The starting design is a 92-residue minibinder modelled against PTS sugar transporter subunit IIA from Gammaproteobacteria. All structures and effects on binding described here come from computational prediction, not from laboratory measurement.

Target sequence: MQLSDIITPSRVVSSLEGASKKRVLELTAEFIADESQMDSEDVYQGLIDRERLGSTGIGYGVAIPHCRLSCLNDDETRGYLIQLNQGIDFDAIDGQPVELLFVLLVPESTNQVHLNLLAQLADCFSNDQFRHDLQMATDASELYAIACQAFKTAAA

Starting design: GNKGISPFELNTKLFAVADFLLEQKEDGDYSKIPKQKIPLSDDLTLTIYADPKEKKLYYYSNGKEEERKAIDVKGKTVSEIVKLLKEIVKNQ

Modelled complex:
Amino acid sequence: MQLSDIITPSRVVSSLEGASKKRVLELTAEFIADESQMDSEDVYQGLIDRERLGSTGIGYGVAIPHCRLSCLNDDETRGYLIQLNQGIDFDAIDGQPVELLFVLLVPESTNQVHLNLLAQLADCFSNDQFRHDLQMATDASELYAIACQAFKTAAA
Amino acid sequence: GNKGISPFELNTKLFAVADFLLEQKEDGDYSKIPKQKIPLSDDLTLTIYADPKEKKLYYYSNGKEEERKAIDVKGKTVSEIVKLLKEIVKNQ
């Protein structure tokens, strides 16, 4: 399973408004629920329960909020790319504000898919130009085009 | 020497180990514990993996698993574990 398989134009958000980690995760869960027909409370609770084990802020302005959801079938892994309108305190491991989220929602039965996708995210987001281009994008169409191109190139 | 891994890639690999350790499934299958190989130089590769049942991390160099070291991480957060692992990497 590749990152390009789990993201679509409808799963990308430009300039999400939120001034705190909690508020950003609430808004993110609401967006995901509207896109997917999932219950926003279930999505939010999954994301927050994972964050309680320790921040998913991985550094360099990026967080990877993720959780397992029992409502997802085995082949329903989903990725959401969220550009924030401002850097927020996410308790990231490098102490820097977060400006980009990649949310990963996986079925409860998929450990290997989770690890493979994290490795692909690491490859893509390790590129300074990729992060810069995502941060400077002005709408969801531009965000999706940048991400989709990078994810397809990494899969090659 | 020249390091073989970027800081972002290092953070992600250490994050994956810590996340796996703290994943709490009631009946999770841990028979195949993922290992993270971290190339530190041309002559040094560090291998790190977790045992979630024992709440321990193990690491060893250059395939010498019989010389592995163990770290008790009971009660630590993902961020604390990643910081601990980064100190281990730095001291190699």

The binder rests mainly on its first helix. Its F8 sits among target I58, Y60, V62, A122, F125 and S126, while its P7 and F15 lean on target Y60 and I58, respectively. Farther along, binder D19 and E23 form salt bridges with target R50 and R68. Outside this helix, the binder's loop residue P34 meets target L115, and its second helix sets V78 against target L53 and G54, and V82 against target I93.

Each mutant is made from, and compared with, the best design so far, called the reference.

## Mutant 1: P7A and F15G

The pair P7A and F15G ranks worse than the starting design. No reliable binding arrangement is predicted, so the new contacts are unknown. Both substitutions trim nonpolar surface that rested on target Y60 or I58, and glycine may also loosen the helix.

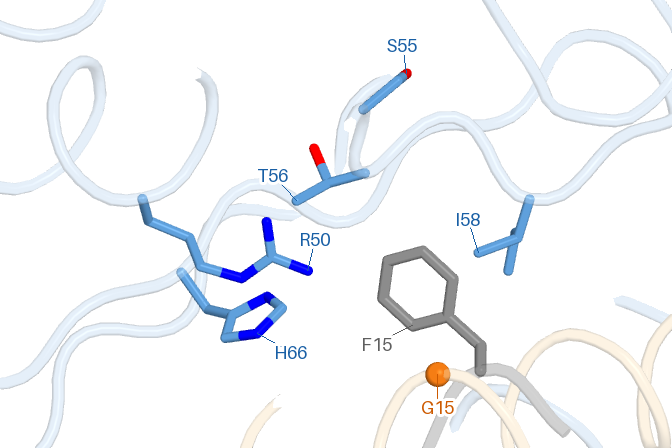
F15G near target T56, I58 and H66, with the old side chain in gray, the new residue in orange and the target's residues in blue. These views use one predicted model apiece and draw its polar contacts as dashes; the text follows the consensus of the predictions, so the two can differ.

## Mutant 2: F8Y, F15N and V82I

Together, F8Y, F15N and V82I are expected to reduce affinity, and the binder's placement becomes uncertain. Tyrosine adds a hydroxyl to a closely surrounded ring, asparagine offers a polar amide to target I58, and isoleucine adds bulk by target I93. Any of these could be responsible.

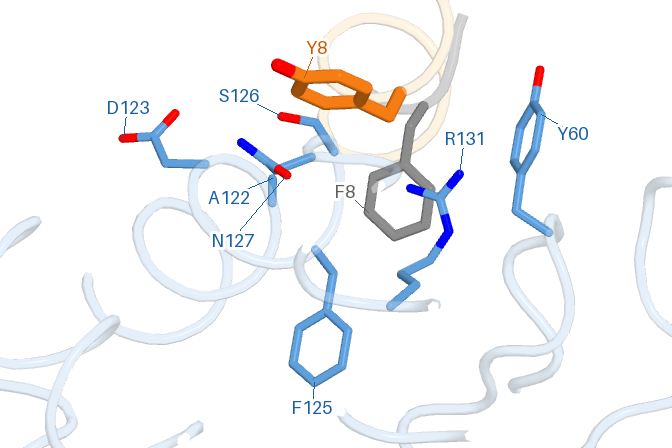
F8Y laid onto the reference pose, near target Y60, A122, F125 and S126.

## Mutant 3: F15M

F15M alone ranks about the same and is not kept. Methionine preserves the contact with target I58 and also reaches T56 and H66, while binder K25 picks up target E108. The added contacts bring no clear benefit, but position 15 apparently does not need an aromatic ring.

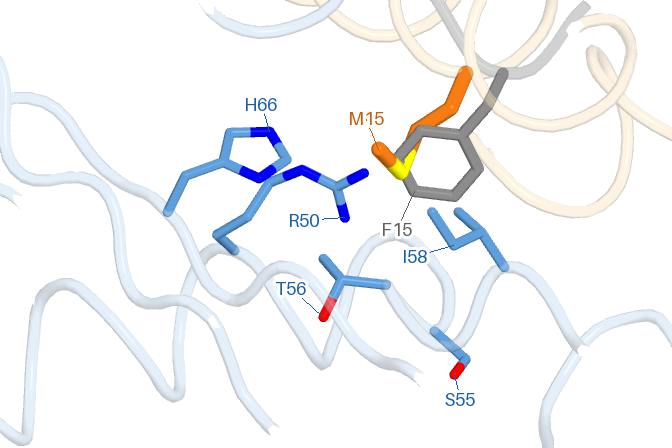
F15M beside target T56, I58 and H66.

## Mutant 4: F15K

With F15K, the design ranks worse and has no dependable pose. Lysine is long and flexible like methionine, so its charge is the likely difficulty: it would lie against nonpolar target I58 and near the positive R50.

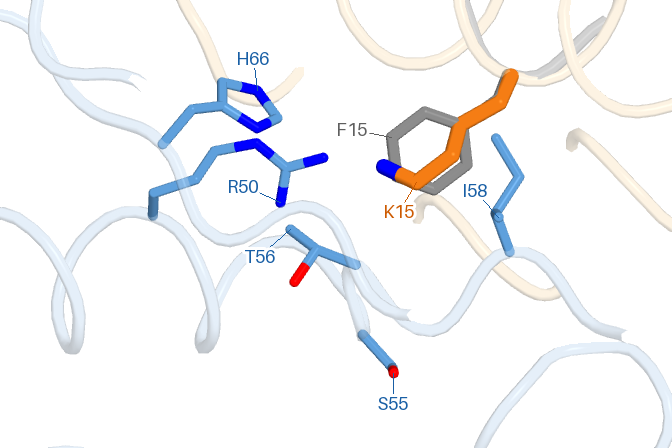
F15K superimposed on the reference pose, near target R50, I58 and H66.

## Mutant 5: F8Y and F15I

Combining F8Y with F15I is expected to reduce affinity, and the predicted complex is too uncertain to interpret. Isoleucine is nonpolar, as target I58 seems to prefer, but its branched shape may fit poorly. The new hydroxyl at binder position 8 is an equally plausible cause.

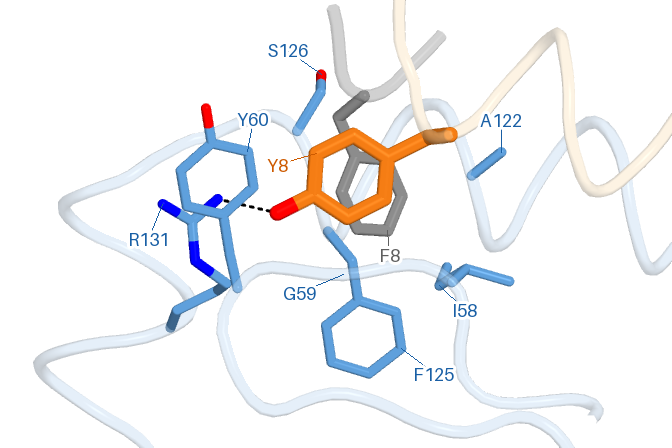
F8Y among target I58, Y60, A122 and F125.

## Mutant 6: D19S

D19S ranks better, and this mutant becomes the reference. Aspartate makes a salt bridge with target R50 and a hydrogen bond to H66; serine simply hydrogen-bonds to R50. Its neighbours adjust: binder F15 now touches target H66, and binder E23 trades its salt bridge with target R68 for a backbone hydrogen bond to that residue and a hydrogen bond to H66. A small, neutral side chain may give them room to settle.

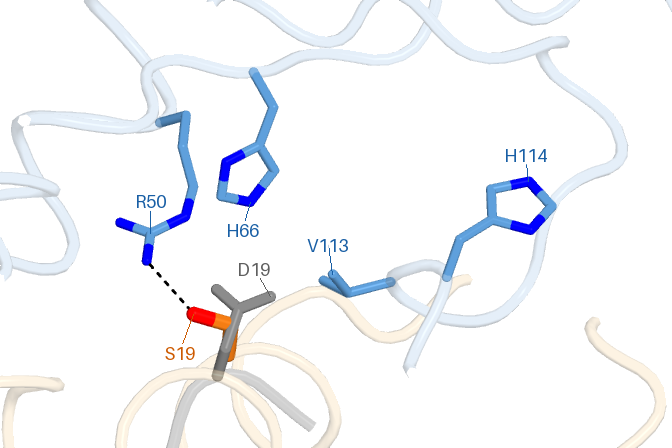
D19S beside target R50 and H66.

## Mutant 7: F8T, K35S and V82A

The set F8T, K35S and V82A ranks far worse, leaving the binder without a credible placement. In the reference, binder K35 has no lasting contact and V82 only grazes target I93. Suspicion therefore falls on F8T, since threonine is too small to cover the patch around target Y60 and F125, although it is not tested alone.

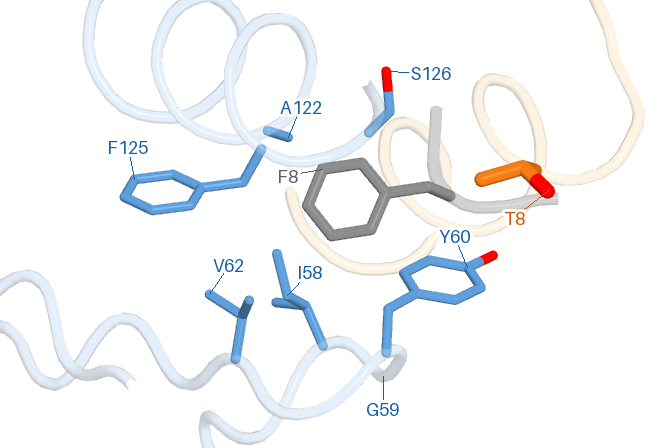
F8T facing target I58, Y60, V62 and F125.

## Mutant 8: F15M, I38L and V78Q

F15M, I38L and V78Q together are expected to enhance affinity greatly, and all are carried forward. Binder V78 lies on target L53 and G54, with a hydrogen bond between its backbone and that of L53. Glutamine stays against G54 and instead hydrogen-bonds to target R50 and the backbone of S55, a good use of an amide beside a loop. Binder M15 contacts target T56, I58 and I93, while position 38 makes no stable contact before or after. Since F15M made little difference earlier, V78Q is a plausible contributor, but the gain belongs to the combination.

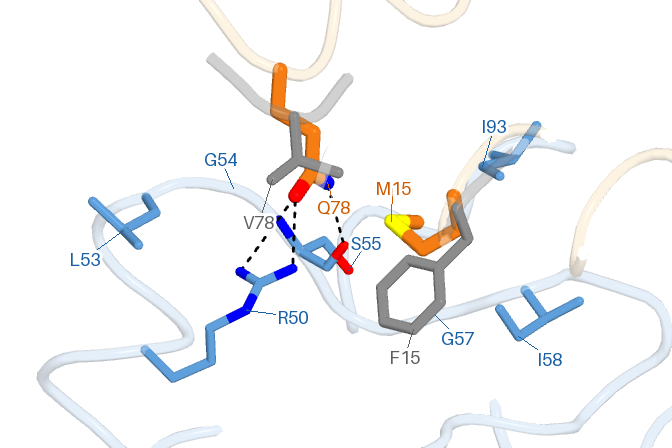
F15M and V78Q with target R50, G54, S55, I58 and I93.

## Mutant 9: L22D, K32L and Q36S

With L22D, K32L and Q36S, the mutant ranks far worse and its pose is unresolved. The original residues only brush target L53, Q112 and L115, respectively, so lost contacts hardly explain the drop. A carboxylate beside nonpolar L53 may be costly.

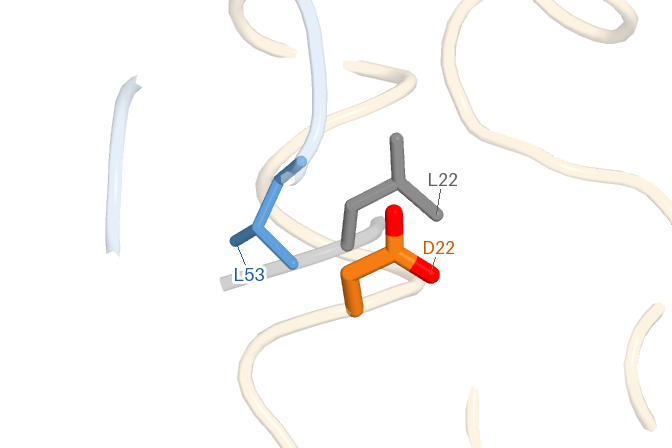
L22D next to target L53.

## Mutant 10: K25F and Q78E

K25F with Q78E is expected to reduce affinity sharply, and no trustworthy complex emerges. In the reference, binder K25 rests on target R68 and hydrogen-bonds to the backbone of E108, while binder Q78 bonds to target R50 and S55. Neither new side chain normally donates a hydrogen bond, which may leave target backbone groups without partners.

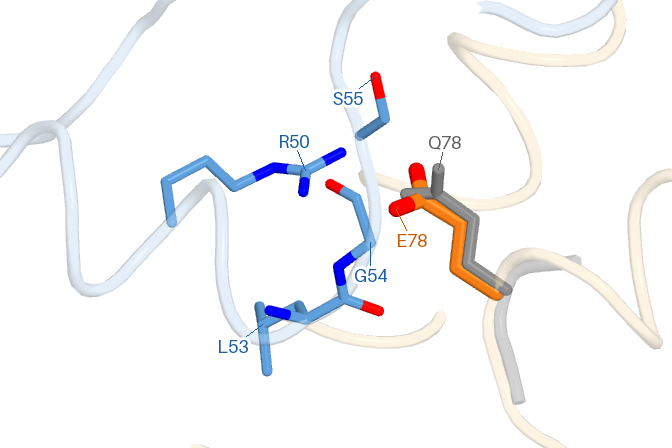
Q78E laid onto the reference pose, near target R50, G54 and S55.

## Mutant 11: E23R and Q78V

Introducing E23R and the reversion Q78V gives a design that ranks far worse, with no settled binding mode. Binder E23 by now forms a salt bridge with target R50 and hydrogen bonds with H66 and R68, so arginine would probably meet repulsion. Valine also removes the amide that reaches target R50 and S55; the two effects cannot be separated.

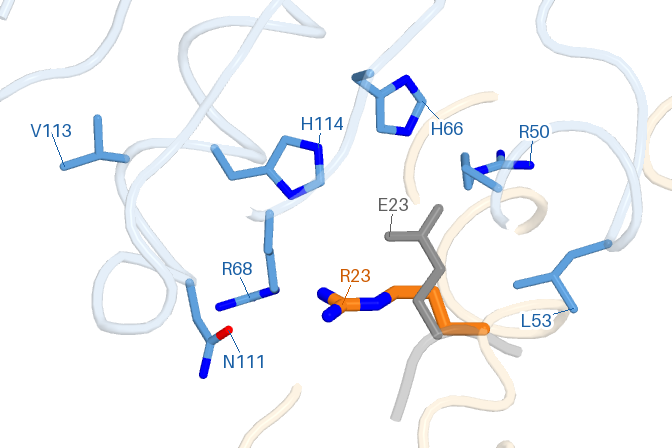
E23R near target R50, H66 and R68.

## Mutant 12: A16V, F20Q and D29S

A16V, F20Q and D29S rank worse as a group. Binder V16 makes firmer contact with target L115, but position 20 lets go of target Q112. The binder's backbone-mediated hydrogen bonds to target R68 and E108 also disappear, and its E26 comes close to the like-charged E108. These costs may outweigh the added packing.

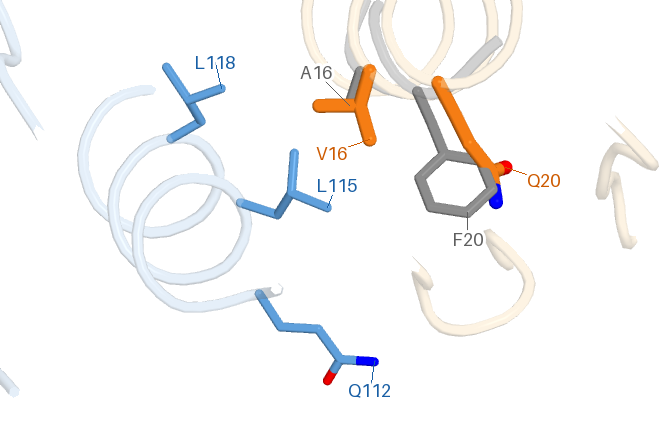
A16V and F20Q beside target Q112, L115 and L118.

## Mutant 13: F8Y, S19V and D29H

For F8Y, S19V and D29H, the expectation is greatly reduced affinity, and the binder cannot be placed reliably. Valine lacks the hydroxyl that serine offers target R50, whereas binder D29 has little contact to lose. Every mutant containing F8Y has fared poorly, though always with other substitutions present.

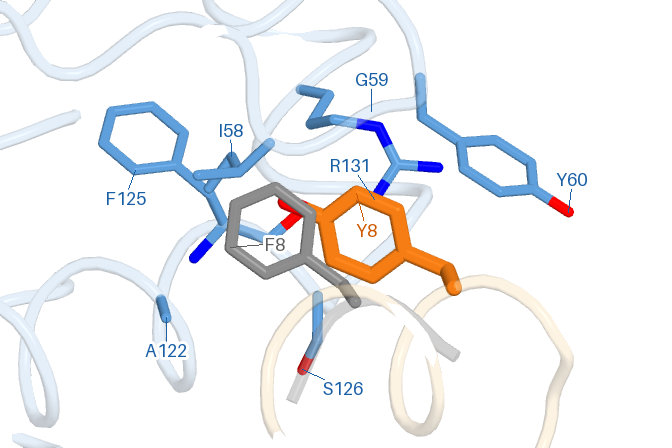
F8Y surrounded by target I58, Y60, F125 and S126.

## Mutant 14: P34F

On its own, P34F ranks far worse. Phenylalanine still lies against target L115, but binder N11 loses its packing against target I58, as does binder K25 against target R68. These distant losses suggest that proline helps shape the loop and thereby seat the binder.

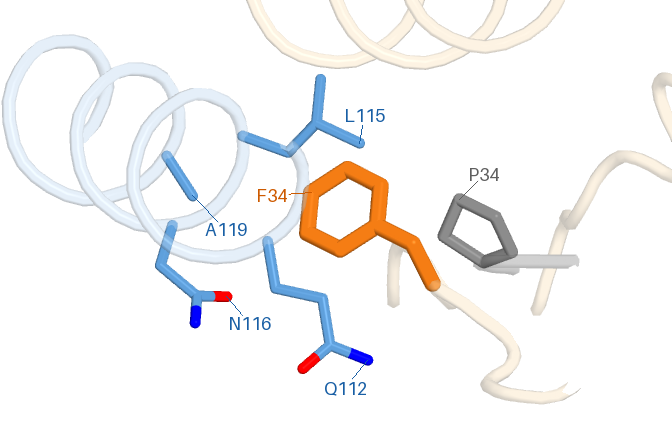
P34F near target Q112, L115 and N116.

## Mutant 15: P34G

P34G is expected to reduce affinity greatly as well. Glycine scarcely reaches target L115, and although binder T12 gains target I58, binder T12, M15 and F20 part from target L118, I93 and Q112, respectively. With larger and smaller replacements both doing badly, proline's constrained backbone is probably what matters.

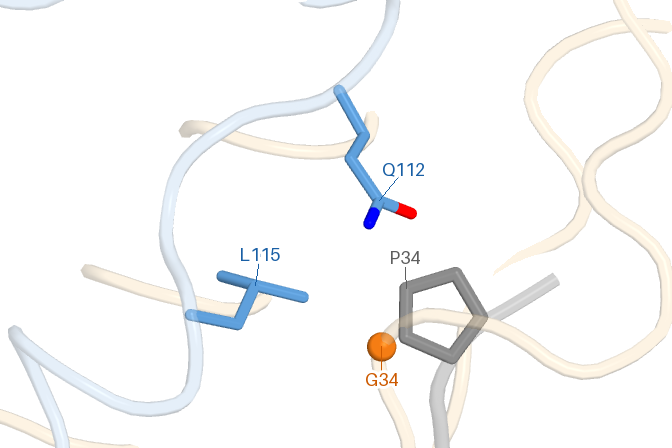
P34G beside target Q112 and L115.

## Mutant 16: E9A and K25S

The mutant carrying E9A and K25S ranks far worse. Alanine only skims target A122, where glutamate had packed. Serine hardly reaches target R68 and loses the hydrogen bond to the E108 backbone, while binder F20 leaves target Q112. Side-chain length may matter at either substituted position.

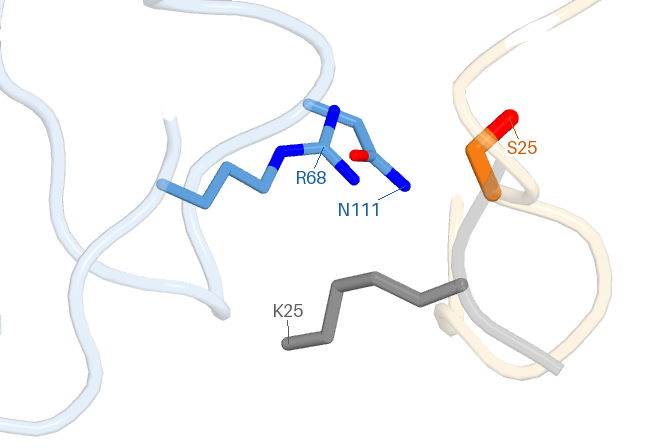
K25S near target R68 and N111, with the old binder laid onto the new pose.

## Mutant 17: A50K and K55E

A50K with K55E ranks better and supplies the new reference. Both lie in binder strands and have no persistent target contact before or after, yet the pose shifts. Binder F8, E9 and T12 gain contacts with target G59, A119 and I58, respectively. In exchange, binder P7 leaves target Y60, binder F8 leaves target V62, and binder N11 loses its hydrogen bond to the target's I58 backbone. The benefit seems indirect, and the contacts do not reveal its cause.

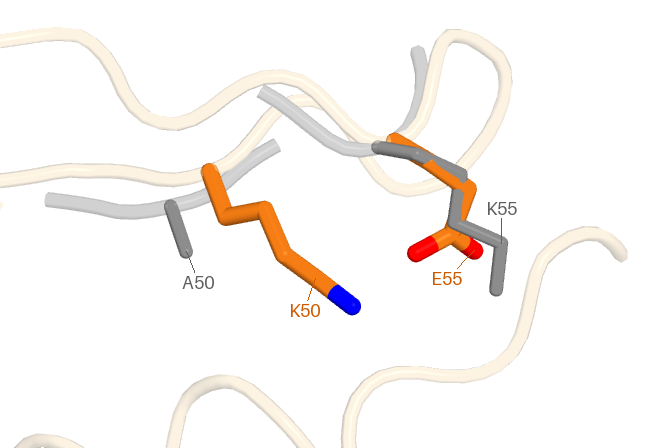
A50K and K55E, with the old binder laid onto the new pose and no target residue close enough to draw.

## Mutant 18: Q36T

Q36T is expected to reduce affinity by a large margin. In the shifted reference, binder Q36 extends from the first strand to touch target Q112 and hydrogen-bond to the backbone of N111 and V113. Threonine makes only a glancing contact with target L115 and is probably too short to replace those bonds. Binder F8 and E9 also slip off target A122, and E9 approaches the target's like-charged D123.

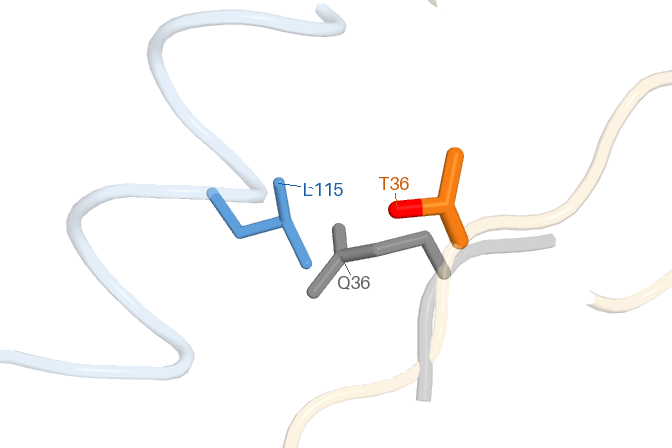
Q36T near target L115, with the old binder laid onto the new pose.

## The resulting design

The best design overall is mutant 17, which carries F15M, S at position 19 from D19S, I38L, A50K, K55E and V78Q. It ranks far better than the start, and its interface is predicted with confidence.

Final sequence: GNKGISPFELNTKLMAVASFLLEQKEDGDYSKIPKQKLPLSDDLTLTIYKDPKEEKLYYYSNGKEEERKAIDVKGKTQSEIVKLLKEIVKNQ

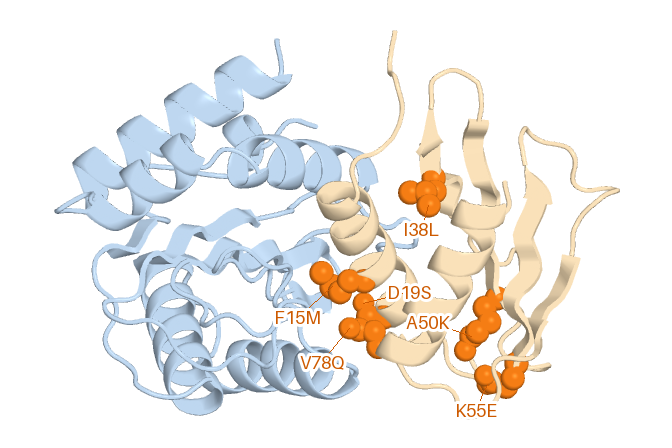
The whole final complex, with the target in pale blue, the binder in pale orange and side chains that differ from the start as orange spheres.

## What the target favors

The predictions favor a binder helix with a nonpolar stretch followed by a more polar one. Phenylalanine at binder position 8 covers the patch around target I58, Y60, A122 and F125. Position 15 suits phenylalanine or methionine, near target T56 and H66. Toward target R50 and R68, serine is preferred to aspartate at binder position 19, while E23 supplies the complementary charge.

Around this helix, the favored design uses glutamines at positions 36 and 78 to hydrogen-bond to the backbone of target loops, at N111 and V113 and at S55. It retains proline at 34, and its F20 and L38 add nonpolar contact with target V113 and L115. Binder K50 and E55 help as a pair without touching the target.

The clearest things to avoid, each tested alone, are lysine at binder position 15, phenylalanine or glycine at 34, and threonine at 36. Evidence from combined substitutions also argues, less firmly, against tyrosine or threonine at 8, a positive charge at 23, and replacing K25 or Q78.